# A nanobody against a phage head-tail adapter protein

The target is a phage head-tail adapter protein from the Terrabacteria group. The site is a patch of β-strands and adjoining loops, where aromatic side chains lie among charged ones.

Target sequence: MEFNEFKDRANFFHYVNEGPYPDDQEERNLYGCFCKLYNPSMKDREVLKATDKTICVTLIMRDPQEDYVPETNHIVKIDKRLYGNKLFNIEEIRQDTPDRNYITMVLSEV

Starting nanobody: EVQLVESGGGLVQAGGSLRLSCAASGFTRRPSSTDWYRQAPGKQRVVVASIYRNGSAEYSNSVKGRFTISRDNAKNTVYLQMNSLKPEDTAVYYCAALVKEPSGDHPQYWGQGTQVTVSS

The two are predicted to dock like this:
Amino acid sequence: MEFNEFKDRANFFHYVNEGPYPDDQEERNLYGCFCKLYNPSMKDREVLKATDKTICVTLIMRDPQEDYVPETNHIVKIDKRLYGNKLFNIEEIRQDTPDRNYITMVLSEV
Amino acid sequence: EVQLVESGGGLVQAGGSLRLSCAASGFTRRPSSTDWYRQAPGKQRVVVASIYRNGSAEYSNSVKGRFTISRDNAKNTVYLQMNSLKPEDTAVYYCAALVKEPSGDHPQYWGQGTQVTVSS
Repeated sequence: MEFNEFKDRANFFHYVNEGPYPDDQEERNLYGCFCKLYNPSMKDREVLKATDKTICVTLIMRDPQEDYVPETNHIVKIDKRLYGNKLFNIEEIRQDTPDRNYITMVLSEV
Repeated sequence: EVQLVESGGGLVQAGGSLRLSCAASGFTRRPSSTDWYRQAPGKQRVVVASIYRNGSAEYSNSVKGRFTISRDNAKNTVYLQMNSLKPEDTAVYYCAALVKEPSGDHPQYWGQGTQVTVSS
């Protein structure tokens, strides 16, 4: 791999409303794992064209199976210097390699 | 109820070794992962090693090849074997466990931390 092993950290969240008011949202942790990060492929960039995104990154992680099922309304935080204060949307989720149970996500900055 | 208790920290010379333990109690399900974090003075807390439910282990670049995470299911304990210690490994080390609830949420539980100091 060009510049990646499973050495970076990603955390996955969703927001829930915990009270009677619209601004009572809480961030709920859904999962966390080591991951690989890549520049998006040309195919992945086509997925992002309609979204007007400023930063795009491709993330690969081991498939957590029953422990976590990613959905496109989940939010990702990446613990890496240039990404550390940013929130990411999941634009696409796919399984690329049947022999290793990995999943790939195309991420865009919120 | 649910508790994680770290032990094994201390003062060690550079090049030395320590083994940290994280004893878990009160959990009704096996964690999806158990992780070791460290926080050096004046820095943010960062993860250095994880062990997942299936036994797979992964490491940050800063410790890969020197640290080994392992699990003893009979003792409900996760270990971090730290070899070839360097002064930059000086930090408070925390154990954390990520446990799935039926709702799909994964609350994270933390230990109290154990100090590791590596002298030159």

On the target, the strands contribute K7, R9, the stretch from R28 to F34, and R62, while the loops add F6, E66 and D67. Numbering is sequential along each chain and does not follow an antibody scheme. All structures and binding outcomes here are computed predictions, and none comes from an assay. Each variant is made from the running best, initially the starting nanobody, and compared with it.

## Around target D67, K7 and the R28–G32 stretch

We begin with S32→Y/H106→Y. In the binder's CDR1, S32 rests against target D67 and hydrogen-bonds to it. In CDR3, H106 lies against target L30 and D67 and hydrogen-bonds to their backbones, while its own backbone bonds to target N29. For this variant, predicted binding is far weaker than that of the running best. No reliable arrangement of the complex emerges. Two tyrosines may crowd the space around D67, though this variant cannot tell us how much each matters.

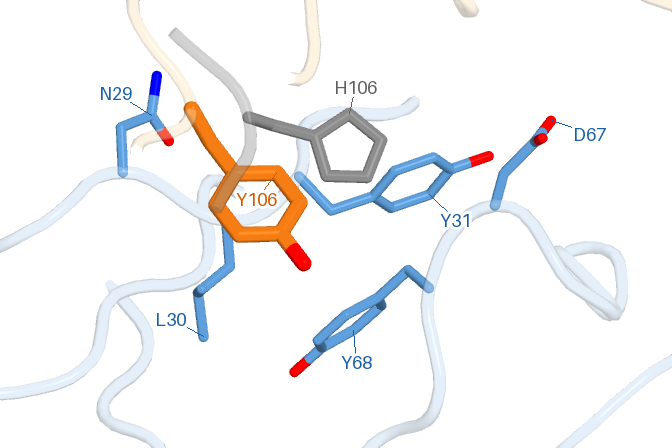
Binder H106→Y beside target N29, L30, Y31, D67 and Y68, with the old side chain in gray, the new one in orange and target residues in blue. Each close-up shows one of several predicted models, with close polar atoms joined by dashes; only those that persist from model to model count as bonds in the text.

Y59→D changes a CDR2 tyrosine that only grazes target F6, K7 and F34. When it is introduced, predicted binding improves, and the variant becomes the running best. Binder D59 forms a salt bridge with target K7 and also hydrogen-bonds to it through the binder backbone. Nearby, binder S60 settles against target F34, while binder K64 loses its salt bridge to target E5. The likely gain comes from trading an underused ring for a charge that complements the lysine.

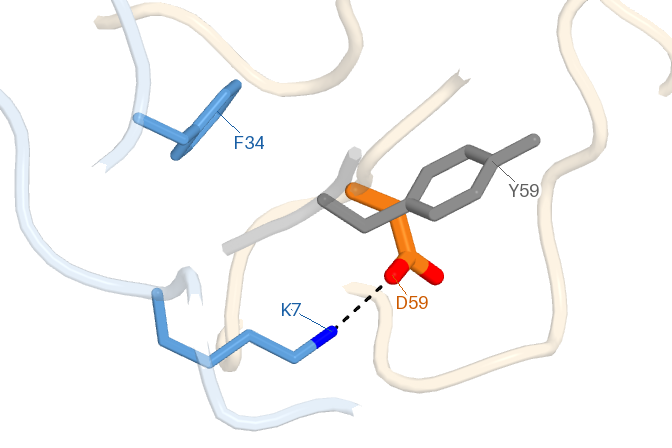
Binder Y59→D with target K7 and F34.

D105→E lengthens a CDR3 acid that hydrogen-bonds to target H14 and forms a salt bridge with target R28. If this edit is made, the computed verdict is essentially no change, so D105 stays. The glutamate keeps the bond to H14 and still touches R28, but without the salt bridge. That ion pair may contribute little, or the longer side chain may compensate through packing.

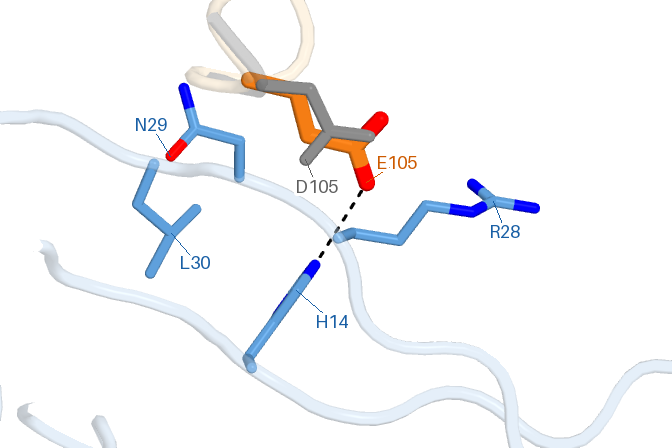
Binder D105→E with target H14, R28, N29 and L30.

S32→H puts an imidazole in place of the small CDR1 side chain that bonds to target D67. This variant's modelled binding is far weaker than that of the running best, and the nanobody cannot be placed with confidence. Histidine can hydrogen-bond too, so the trouble is probably size and geometry: serine offers its hydroxyl close to the backbone, where a ring cannot.

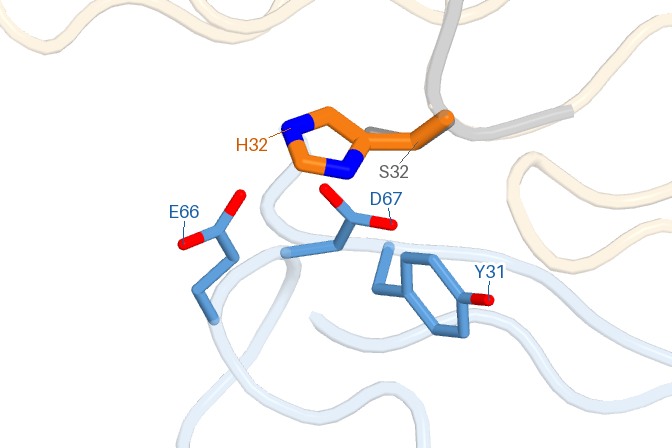
Binder S32→H, laid onto the earlier design's pose, with target Y31, E66 and D67.

L98→A trims a CDR3 leucine that sits against target Y31 and G32. When it enters the running best, predicted binding declines sharply, and no well-defined complex remains. Glycine has no side chain, so the target's G32 leaves room for a partner to fill. Leucine plausibly covers that spot and the adjacent ring, which alanine is too short to do.

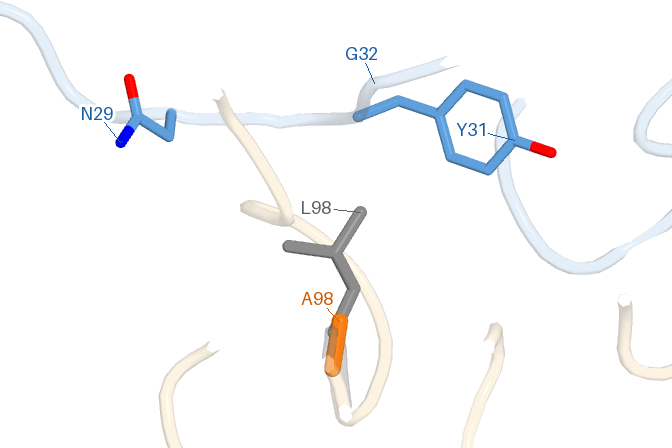
Binder L98→A with target N29, Y31 and G32.

## CDR2 against target F34 and R62

E58→W replaces a CDR2 glutamate that lies along target F6 and F34 and forms a salt bridge with target R62. If tryptophan goes in, the prediction is severe impairment. The binding mode becomes uncertain, leaving no new contacts to read. Although the phenylalanines make this look like a home for an aromatic, the edit removes the arginine's counter-charge and adds considerable bulk, and either could be responsible.

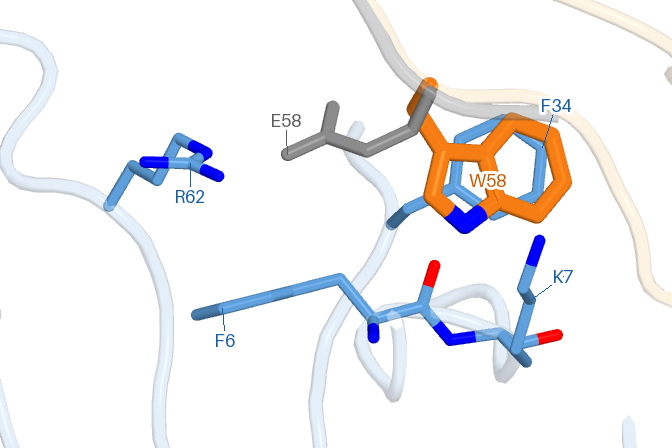
Binder E58→W, laid onto the earlier design's pose, with target F6, K7, F34 and R62.

E58→D shortens that same acid, with its contacts to target F6, F34 and R62, by one methylene. Here predicted binding is stronger than that of the running best, and the edit is carried forward with Y59→D. Binder D58 gives up F6 but keeps the F34 contact and the R62 salt bridge, and binder Y52 and S56 now touch R62 as well. The shorter acid seems to let CDR2 close more snugly around the arginine.

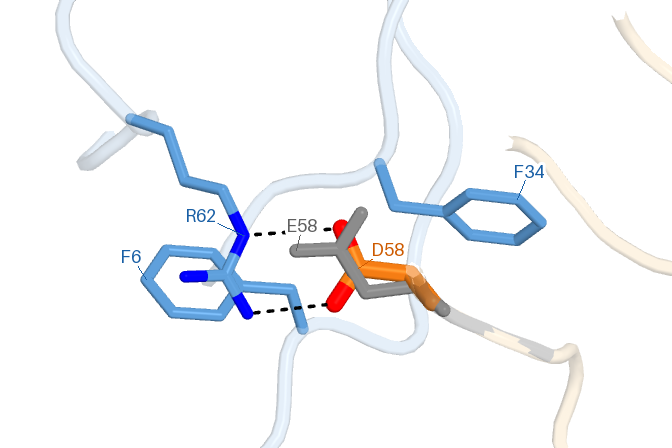
Binder E58→D with target F6, F34 and R62.

S50→A/N54→D alters two CDR2 positions. Binder S50 hydrogen-bonds to target R9 and touches target F34, whereas N54 has no persistent contact with the target. When the pair is introduced, computed binding improves, and both edits join the running best. A50 keeps the F34 contact but loses the hydrogen bond, D54 still has no steady partner, and binder Y52 moves off target R62. These contacts do not explain the gain. A methyl may suit the phenyl ring better than a hydroxyl does, or extra negative charge may suit this basic region, but neither edit is tested alone.

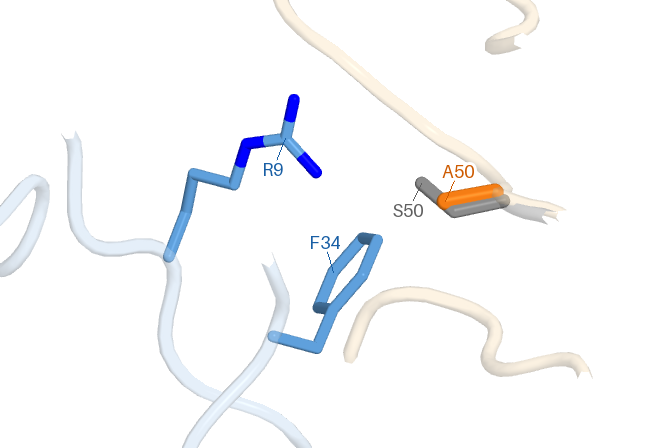
Binder S50→A with target R9 and F34.

D58→L swaps the binder aspartate, which touches target F34 and pairs with target R62, for a similarly branched hydrocarbon. If it is introduced, the predicted result is a large loss of binding, with no dependable pose. Leucine is much smaller than tryptophan and also fares badly, which points to the missing carboxylate as the shared cause.

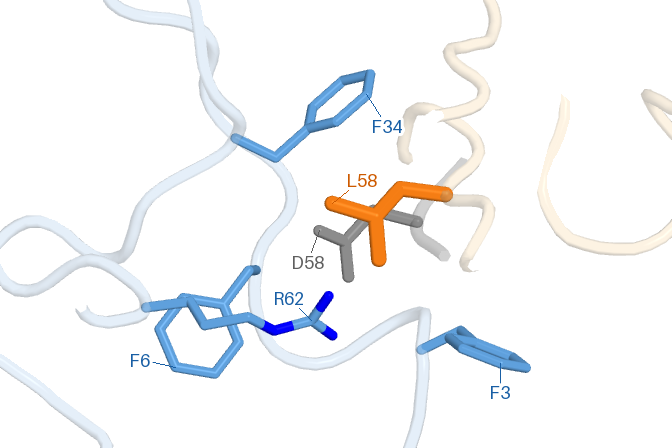
Binder D58→L with target F3, F6, F34 and R62.

## CDR1 and the target's Y31–F34 stretch

R30→S removes a CDR1 arginine that makes no lasting contact with the target. The variant's predicted binding is on par with that of the running best, which keeps R30. Serine finds no partner either, consistent with a position outside the working interface.

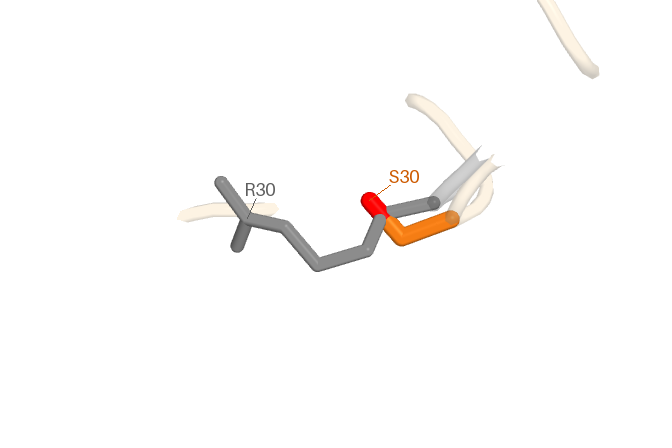
Binder R30→S, with no target residue close enough to be drawn.

Y52→I replaces a CDR2 tyrosine that leans on target C33 and hydrogen-bonds to the backbone of target F34. When isoleucine is introduced, modelled binding declines. It makes neither interaction and touches target R62 instead. A short, branched hydrocarbon probably cannot engage the strand as the tyrosine does.

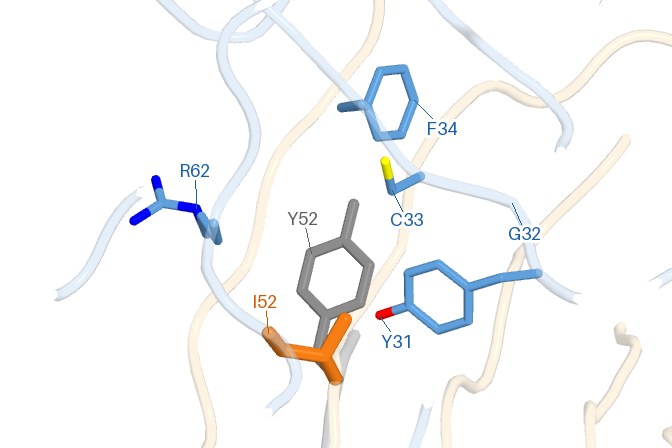
Binder Y52→I with target Y31, G32, C33, F34 and R62.

Y52→F takes only the hydroxyl from that tyrosine, the partner of target C33 and the F34 backbone. If this edit is made, binding is expected to be greatly impaired. The ring still meets C33 and now also touches target Y31, but the hydrogen bond is gone. Both replacements lose that bond, which suggests the hydroxyl anchors CDR2 to the strand. The contacts do not explain why phenylalanine costs more than isoleucine.

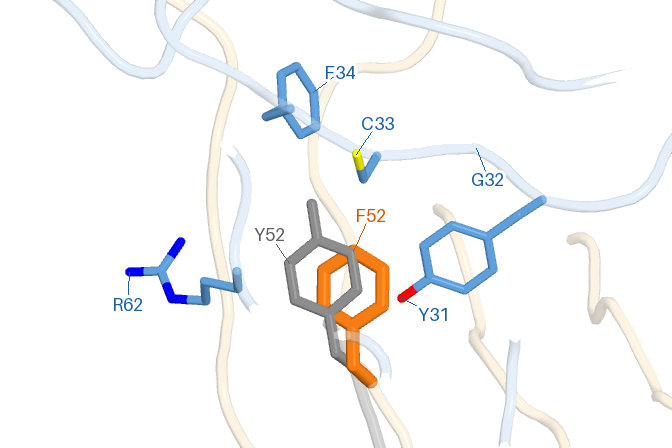
Binder Y52→F with target Y31, G32, C33, F34 and R62.

S32→Y, now on its own, replaces the CDR1 serine that touches and hydrogen-bonds to target D67. Its predicted binding is far weaker than that of the running best. The tyrosine lies against target Y31 and D67 without the hydrogen bond, and binder K100 no longer rests on D67. As with histidine, a ring appears to disrupt a close polar fit, and the added contact does not make up for it.

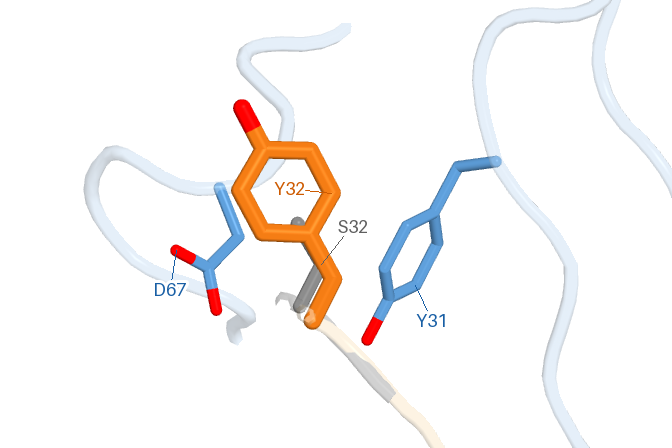
Binder S32→Y with target Y31 and D67.

## Around target R62, R9 and L30

S56→K puts a positive charge on a CDR2 position where serine touches target R62. When it is introduced, predicted binding holds steady, and the running best is unchanged. Lysine also touches the arginine. Presumably its flexible chain lets the amine turn toward solvent and avoid the like charge.

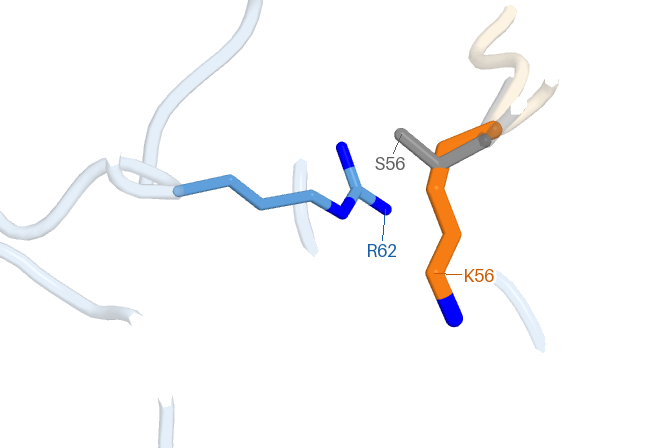
Binder S56→K with target R62.

S56→E gives the same binder position, in contact with target R62, a negative charge. If glutamate is introduced, the computed verdict is again no appreciable change, and S56 stays. Yet E56 forms a salt bridge with R62, and hydrogen bonds absent from the running best reappear, from binder D105 to target H14 and from the binder's H106 backbone to target N29. With either charge tolerated, the position is probably exposed enough that an ion pair barely repays the cost of shedding water and fixing a long side chain.

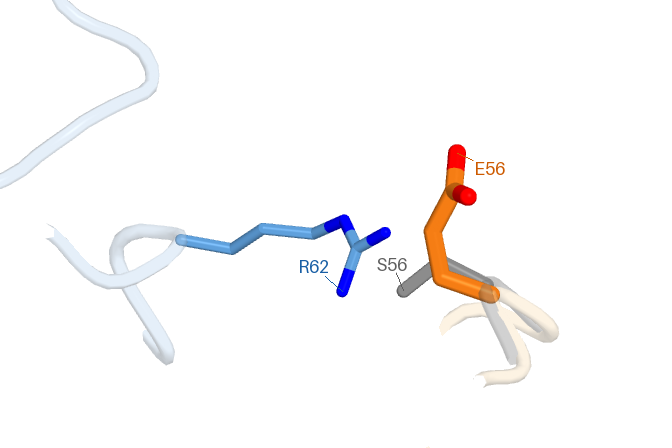
Binder S56→E with target R62.

D35→Y/D58→Y replaces two binder acids. D35, in CDR1, forms a salt bridge with target R9, while D58 pairs with target R62 and touches F34. This variant's predicted binding is far weaker than that of the running best, and its placement on the target is unresolved. Leaving both arginines without their acids is a likely cause. Since other uncharged residues at position 58 are very damaging alone, the share due to D35→Y is unknown.

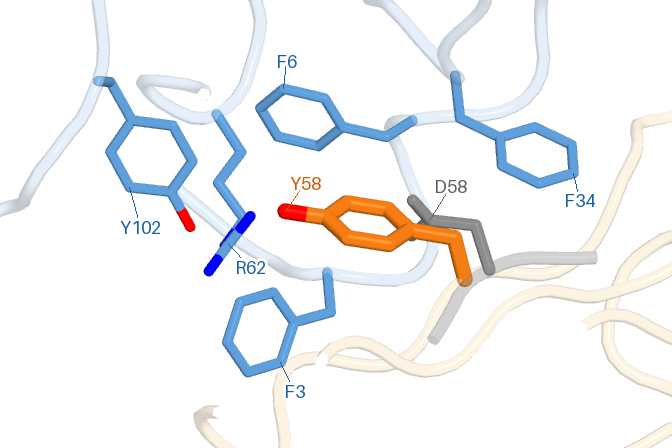
Binder D58→Y with target F3, F6, F34, R62 and Y102.

H106→F changes the CDR3 histidine, whose only steady contact in the running best is with target L30. When phenylalanine is introduced, predicted binding declines. F106 touches target L30 and D67, and its backbone hydrogen-bonds to target N29, but binder K100 loses its contact with D67. A wholly nonpolar ring may be a poorer neighbour than imidazole for that acidic loop, and a larger ring could also have contributed to the earlier double-tyrosine result.

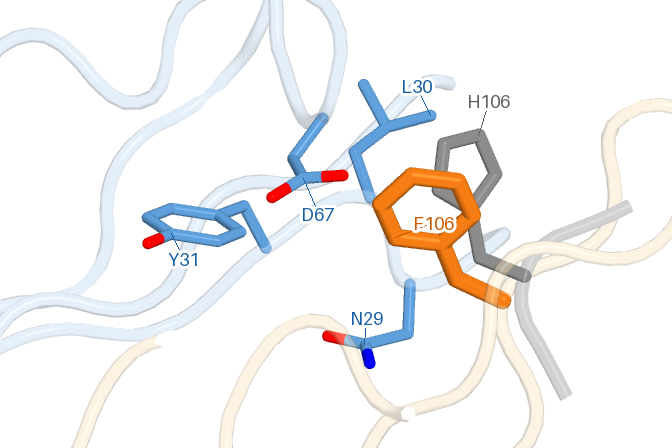
Binder H106→F with target N29, L30, Y31 and D67.

## The interface as a whole

The overall best design carries S50→A/N54→D/E58→D/Y59→D, all in CDR2. It is predicted to bind far better than the starting nanobody, and its interface is modelled with confidence.

Final nanobody: EVQLVESGGGLVQAGGSLRLSCAASGFTRRPSSTDWYRQAPGKQRVVVAAIYRDGSADDSNSVKGRFTISRDNAKNTVYLQMNSLKPEDTAVYYCAALVKEPSGDHPQYWGQGTQVTVSS

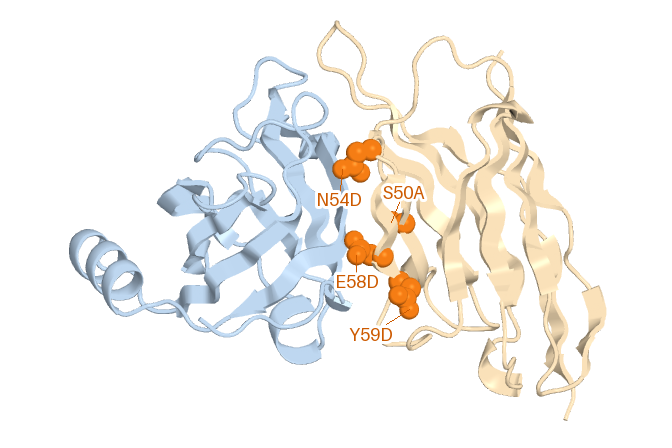
The whole final complex, with the target in pale blue, the binder in pale orange and the side chains that differ from the start as orange spheres.

The predictions favor short acids facing the target's basic residues: binder D58 at target R62 and binder D59 at target K7. Binder D35 pairs with target R9 in the same way, though it is never edited alone. Along the target's Y31–F34 stretch, they favor a leucine-sized hydrophobe at binder position 98 and a tyrosine at 52, whose hydroxyl can reach the strand's backbone. Binder A50 and D54 are favored as a pair. Near target D67 and L30, the preference is for a small hydrogen-bonding serine at binder position 32 and histidine at 106.

Binder positions 30, 56 and 105 tolerate the substitutions tried, with no predicted gain. The changes to avoid, on these predictions, are rings at 32, uncharged hydrophobic or aromatic side chains at 58, loss of the hydroxyl at 52, truncation at 98 and phenylalanine at 106.